Biochemist: The target is an HPr family phosphocarrier protein from Oceanobacillus: MDKIGSYKIKLNDNMHMKEVLKLHQIASNCSSNIYLYREQMIADTKNLPKLLSFFLTTSADQTFSMIIDGENAEKDHKEITSFLERDTINVLYEADYHINEDESIVI

The starting binder is a nanobody: QLQLVESGGGLVQAGGSLRLSCTASGSADLMGWFRQGPGKEREFVAVIETATGNTYYVDSVKGRFTISRDNAKNTLYLQMNSLKSEDTAVYYCAAADEEDTSDYDYWGKGTRVTVSS

Backbone model:
Amino acid sequence: MDKIGSYKIKLNDNMHMKEVLKLHQIASNCSSNIYLYREQMIADTKNLPKLLSFFLTTSADQTFSMIIDGENAEKDHKEITSFLERDTINVLYEADYHINEDESIVI
Amino acid sequence: QLQLVESGGGLVQAGGSLRLSCTASGSADLMGWFRQGPGKEREFVAVIETATGNTYYVDSVKGRFTISRDNAKNTLYLQMNSLKSEDTAVYYCAAADEEDTSDYDYWGKGTRVTVSS
Repeated sequence: MDKIGSYKIKLNDNMHMKEVLKLHQIASNCSSNIYLYREQMIADTKNLPKLLSFFLTTSADQTFSMIIDGENAEKDHKEITSFLERDTINVLYEADYHINEDESIVI
Repeated sequence: QLQLVESGGGLVQAGGSLRLSCTASGSADLMGWFRQGPGKEREFVAVIETATGNTYYVDSVKGRFTISRDNAKNTLYLQMNSLKSEDTAVYYCAAADEEDTSDYDYWGKGTRVTVSS
């Protein structure tokens, strides 16, 4: 799959374990790969230990990117976007990218 | 409000074993163990989904630590084997209920584990 979506996110409050678990469940049912990126830290949302560690070290008012590599079914897309509407999350902007397989993109 | 009380911490020699307990005042959807070593940030250790029994571990403890739960006693356990000096930390019991609208997780006060060489 050669589509990249992204959301730039700012946390309004610390991310709770129940929210991290919900994100993990959504991501685990998706056909896309969803990654969180902040500074030099990357967390695969299908890897619950890394996801928990990512949010344990991410404070309120910090920003990070959510990178969605690939396509999702309409139901799964709606679950992702609905998750991003929670009070702890402020989506600053979103972008979609299409890439050639032999090139990298800068986000 | 859910209350969590940890016990079982102490001083142990490297290679030894220790079992931590956490007694909960009620049930939760997710229960687990986190730890904070000297001068380090709190890190994930292990978690269990109470309805399914699915368990998850940080890579550094896989094969050495086992999380389990006694449903009848609302007690969570962490069996720690083959302990190493890097396992020295305050261990916190934590719990979360997905349906809880408060947006708070529940944390115990912690129990100290010291692994000597």

With each chain numbered sequentially, how does it sit?

Structural biologist: Every structure and outcome here is predicted; nothing is measured. The binder's Phe34, Phe44 and Tyr56 cover a hydrophobic, helical patch formed by target Met17, Leu48, Pro49, Leu52 and Leu56. Its acidic CDR3 loop meets target His16, Met17, Lys18 and Lys22.

Biochemist: What do Tyr104 to Gln and Asp105 to Ser do to affinity?

Structural biologist: Predicted affinity falls sharply, and no reliable pose emerges. Tyr104 has no lasting contact, whereas Asp105 lies against target His16 and Met17 and hydrogen-bonds to the latter's backbone. Losing that bond is the likelier cause.

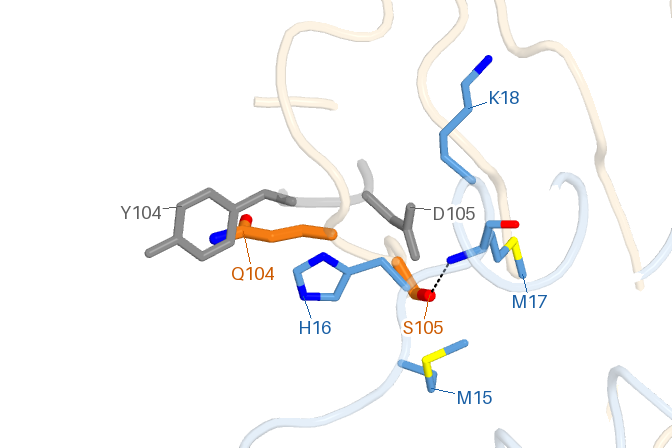
Tyr104 to Gln and Asp105 to Ser, with old side chains gray, new ones orange, and target Met15 through Lys18 blue. Only one of the repeated predictions is pictured each time, with dashes for its possible hydrogen bonds; the description keeps to bonds found in a majority of the models.

Biochemist: Is Leu30 to Ile with Glu49 to Ile better, worse or the same as the start?

Structural biologist: Better, by prediction, making it the best design so far. Glancing contacts become packing: Ile30 against target Met17, Ile49 against target Leu21. Branched hydrocarbons plausibly suit this greasy surface. Binder Asp29 also gains a salt bridge to target Lys18, while Glu98 loses one to target Lys22.

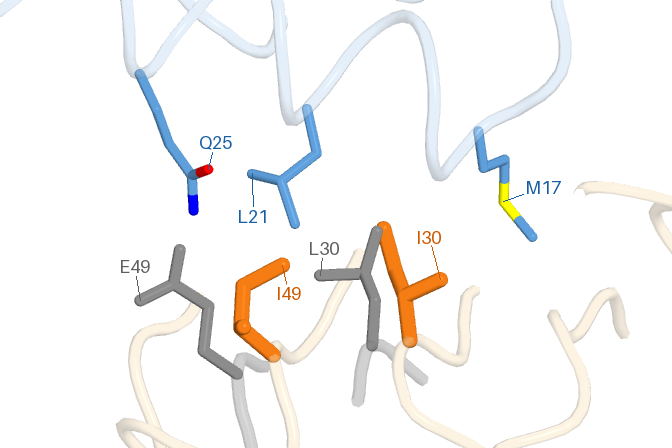
Leu30 to Ile and Glu49 to Ile beside target Met17, Leu21 and Gln25.

Biochemist: From there, is binding worse or better with Ser102 to Asp and Asp103 to Leu?

Structural biologist: Predicted binding is far worse, with no dependable pose. Ser102 only grazes target Lys18, but Asp103 forms a salt bridge with target Arg86, which leucine cannot replace.

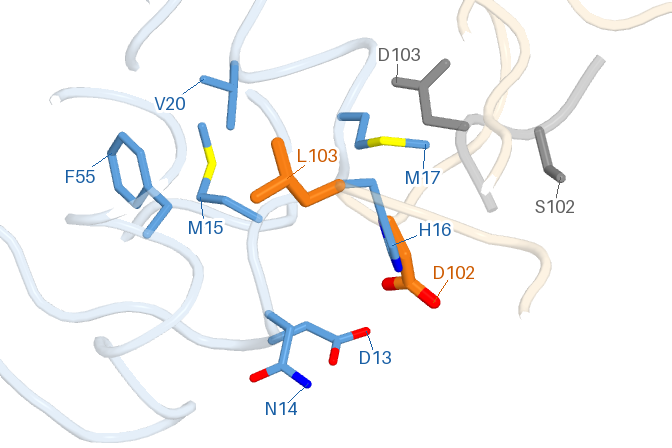
Ser102 to Asp and Asp103 to Leu, overlaid on the earlier pose, near target Met15, His16 and Met17.

Biochemist: Is binding better after Tyr56 to Phe and Asp103 to Gln, or not?

Structural biologist: No, it is predicted to be much worse, and the binder cannot be placed confidently. Position 56, beside target Leu48 and Pro49, loses its hydroxyl, and 103 loses the charge that pairs with target Arg86. Either could matter.

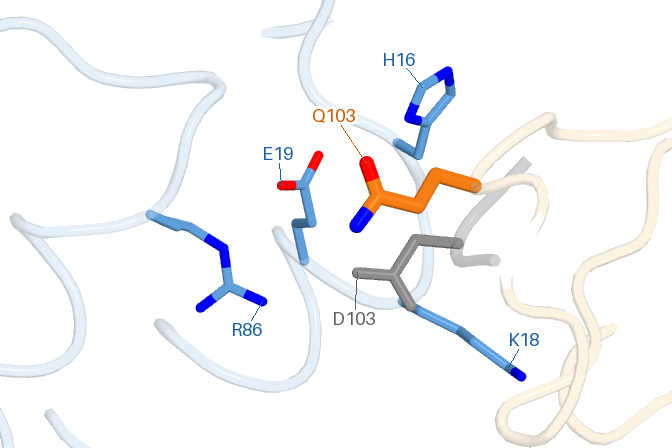
Asp103 to Gln, overlaid on the earlier pose, near target His16, Lys18, Glu19 and Arg86.

Biochemist: Do Ile49 to Leu and Asp103 to His give a tighter or looser binder than the best design so far?

Structural biologist: Looser, as modelled. Leu49 loses hold of target Leu21, suggesting that shape matters there. His103 trades the bridge to target Arg86 for a backbone hydrogen bond to target His16, and binder Asp29 parts from target Lys18.

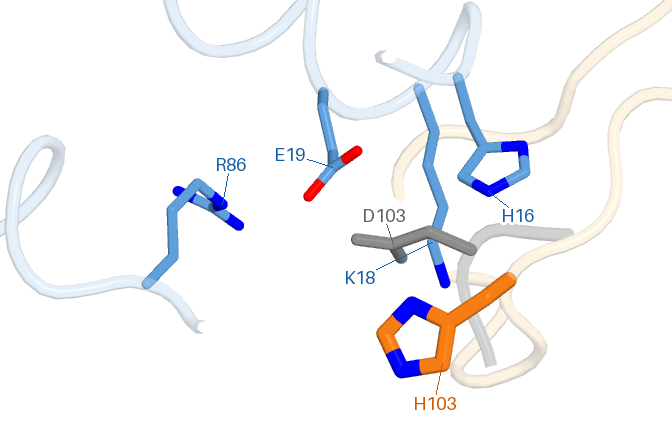
Asp103 to His among target His16, Lys18, Glu19 and Arg86.

Biochemist: Do Asp29 to Tyr and Tyr104 to Glu strengthen binding?

Structural biologist: Yes, predicted binding strengthens, and both carry forward. Tyr29 gives up a salt bridge but rests against target Lys18 and Leu21, while position 104 still just brushes target His16. Lys18 gains a salt bridge with binder Asp97 and backbone hydrogen bonds with binder Glu99 and Ser102, which may outweigh the loss.

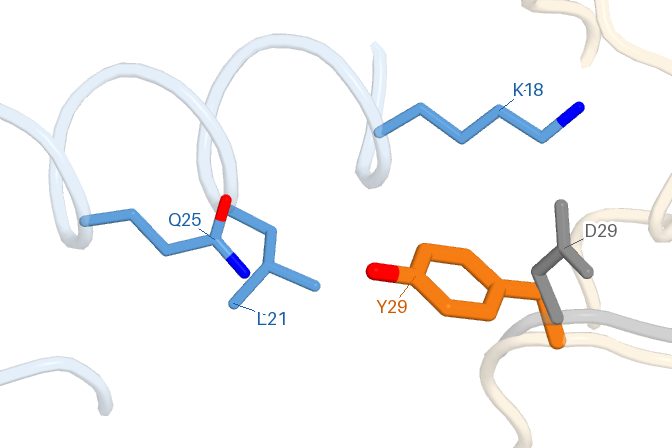
Asp29 to Tyr beside target Lys18, Leu21 and Gln25.

Biochemist: How do Ile30 to Leu and Asp105 to Leu affect affinity?

Structural biologist: Computed affinity drops steeply, leaving no trustworthy pose. Ile30 nestles against target Met17, Lys18 and Leu21. Since the starting design docks with Leu30, I suspect the missing hydrogen bond from Asp105 to the target backbone.

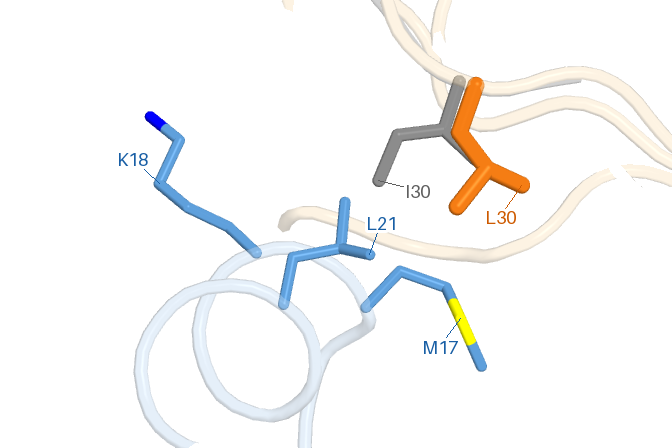
Ile30 to Leu beside target Met17, Lys18 and Leu21.

Biochemist: Is the mutant with Tyr29 to Phe and Asp103 to Asn better, worse or the same?

Structural biologist: Worse, in the prediction. Phe29 keeps target Leu21 but loses Lys18. Asn103 still touches target His16 and removes a negative charge near target Glu19, yet any relief from repulsion seems insufficient.

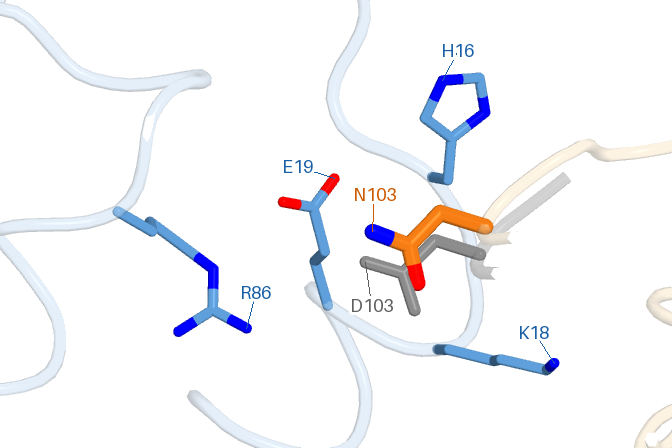
Asp103 to Asn among target His16, Lys18, Glu19 and Arg86.

Biochemist: Is binding worse or better with Ile30 to Leu and Ser102 to Pro?

Structural biologist: Far worse, as computed. Target Lys18 loses its packing with binder position 30 and its backbone hydrogen bonds with binder positions 97 and 102. Proline restricts the backbone and may keep the loop from wrapping around that lysine.

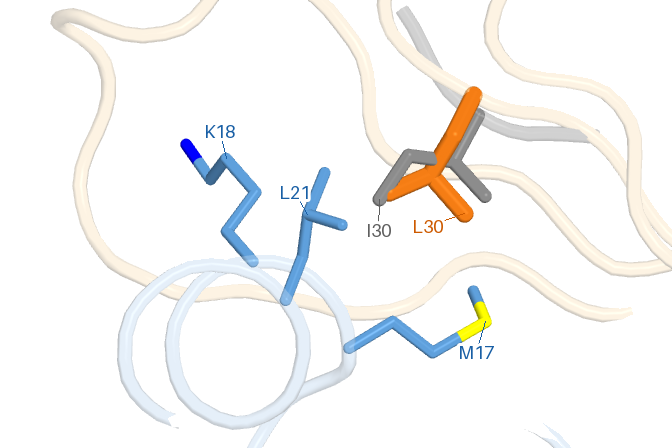
Ile30 to Leu with target Met17, Lys18 and Leu21.

Biochemist: Does binding improve after Tyr56 to Asn and Asp105 to Phe, or not?

Structural biologist: No, it is expected to be much worse, and the pose is uncertain. The mutant removes both the ring lying on target Leu48 and Pro49 and the carboxylate that bonds to target Met17's backbone.

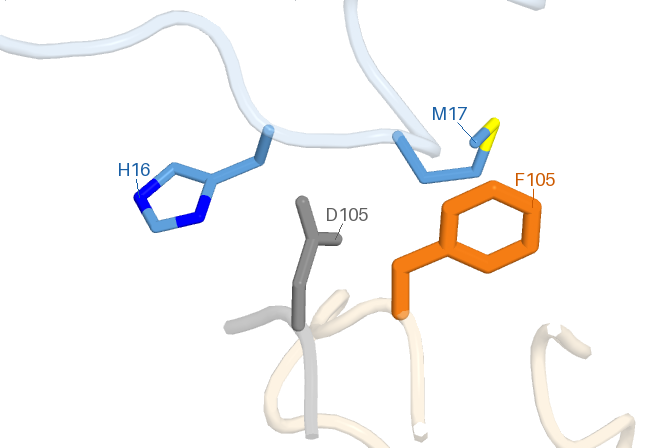
Asp105 to Phe beside target His16 and Met17.

Biochemist: Tighter or looser with Val47 to Ile and Tyr56 to Ser?

Structural biologist: Looser, by prediction. Ile47 touches target Leu52 as valine does. Ser56 keeps target Pro49 but no longer reaches Leu48, so reduced hydrophobic cover is a plausible cause.

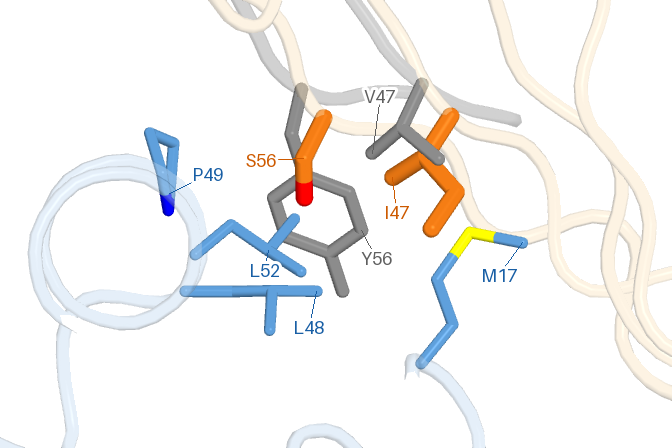
Val47 to Ile and Tyr56 to Ser near target Met17, Leu48, Pro49 and Leu52.

Biochemist: Do Thr50 to Val and Glu98 to Asp strengthen binding?

Structural biologist: Yes, modelled binding is stronger, and this becomes the best design so far. The contacts do not explain it: before and after, position 50 has no stable target partner and 98 only skims target Lys18.

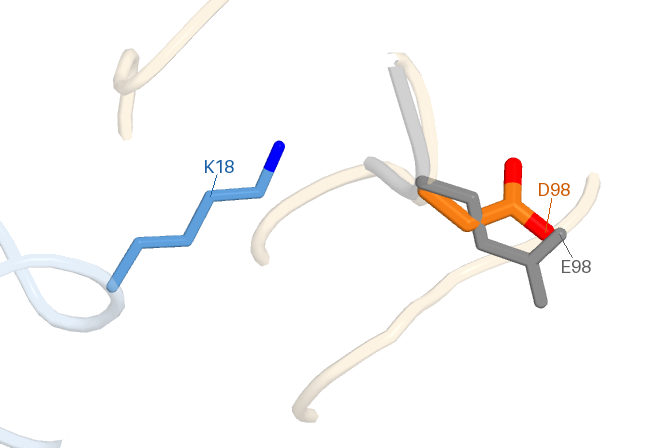
Glu98 to Asp near target Lys18.

Biochemist: What is the effect of Ile49 to Trp and Tyr56 to Trp?

Structural biologist: Predicted affinity decreases greatly. Trp56 adds target His24 and Asn47, but position 49 switches from target Leu21 to Leu48. Binder Tyr29 loses target Lys18 and Leu21, and Ile30 loses target Met17. The bulky rings may pry those contacts apart.

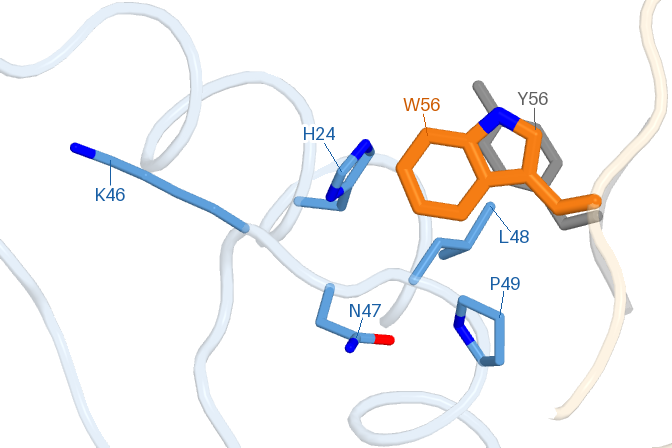
Tyr56 to Trp among target His24, Asn47, Leu48 and Pro49.

Biochemist: Is Ile30 to Asp with Ala94 to Phe better, worse or the same?

Structural biologist: Far worse in the prediction, with no convincing pose. Asp30 would put a charge against target Met17 and Leu21, while Phe94 may crowd Met17, which the small alanine already brushes.

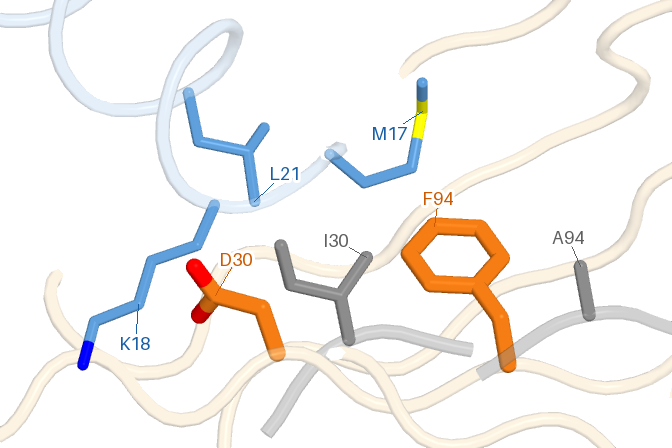
Ile30 to Asp and Ala94 to Phe near target Met17, Lys18 and Leu21.

Biochemist: Is binding worse or better with Tyr29 to Thr and Glu99 to Asp?

Structural biologist: Better, as computed, and both are kept. Thr29 loses tyrosine's packing on target Lys18 and Leu21, merely grazing the lysine, and Asp99 preserves the backbone hydrogen bond to it. These contacts leave the gain unexplained.

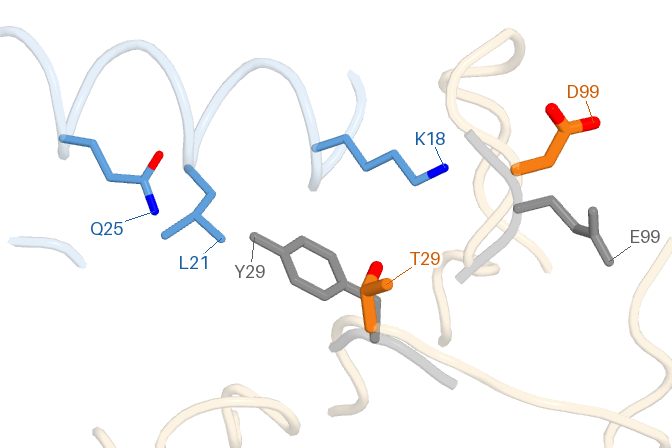
Tyr29 to Thr and Glu99 to Asp near target Lys18, Leu21 and Gln25.

Biochemist: Is binding better after Asp99 to Arg and Asp105 to Ala, or not?

Structural biologist: No, predicted binding is far worse, and the binder sits differently. Arg99 loses the bond to target Lys18, perhaps through charge repulsion. Ala105 leaves target His16 and Met17 and lands on target Pro49.

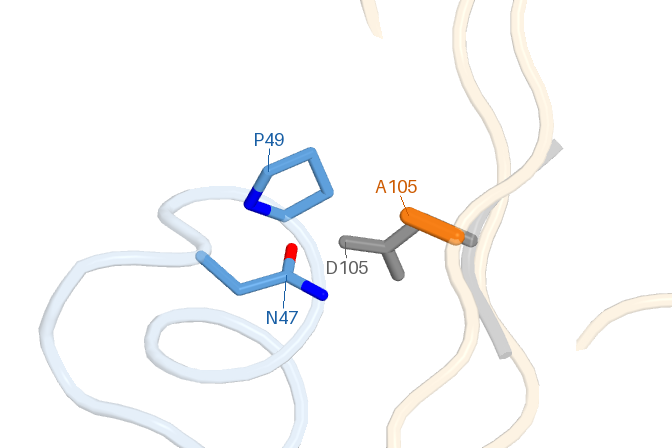
Asp105 to Ala, with the old binder overlaid on the new pose, near target Asn47 and Pro49.

Biochemist: Which design is best overall?

Structural biologist: The one carrying Thr29, Ile30, Ile49, Val50, Asp98, Asp99 and Glu104. It has a confident pose and is predicted to bind far better than the start: QLQLVESGGGLVQAGGSLRLSCTASGSATIMGWFRQGPGKEREFVAVIIVATGNTYYVDSVKGRFTISRDNAKNTLYLQMNSLKSEDTAVYYCAAADDDDTSDEDYWGKGTRVTVSS

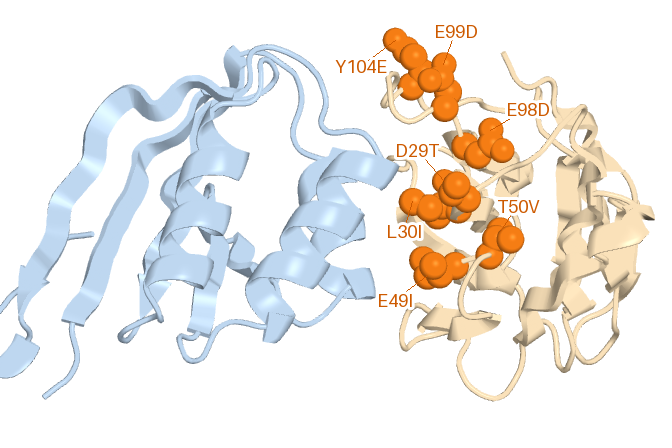
The final complex, with the target pale blue, the binder pale orange and side chains that differ from the start as orange spheres.

Biochemist: What does this target want from a binder?

Structural biologist: The substitutions come in pairs, so individual preferences are inferences. The predictions favor a fitted hydrophobic face, with Ile30 and Ile49 over the target's Met17 and Leu21 patch and Tyr56 on target Leu48 and Pro49. Binder Phe34, Phe44, Val47 and a small Ala94 complete the cover of target Met17, Leu52 and Leu56.

They also favor an acidic loop. Asp97 forms a salt bridge with target Lys18, supported by backbone hydrogen bonds from binder positions 97, 99 and 102. Asp103 pairs with target Arg86, though not in every model, and Asp105 bonds to target Met17's backbone.

Every mutant replacing Tyr56, Asp103 or Asp105 fares worse, so the predictions favor keeping all three. They also argue against charge at 30, bulky rings at 49 or 94, positive charge at 99 and proline at 102.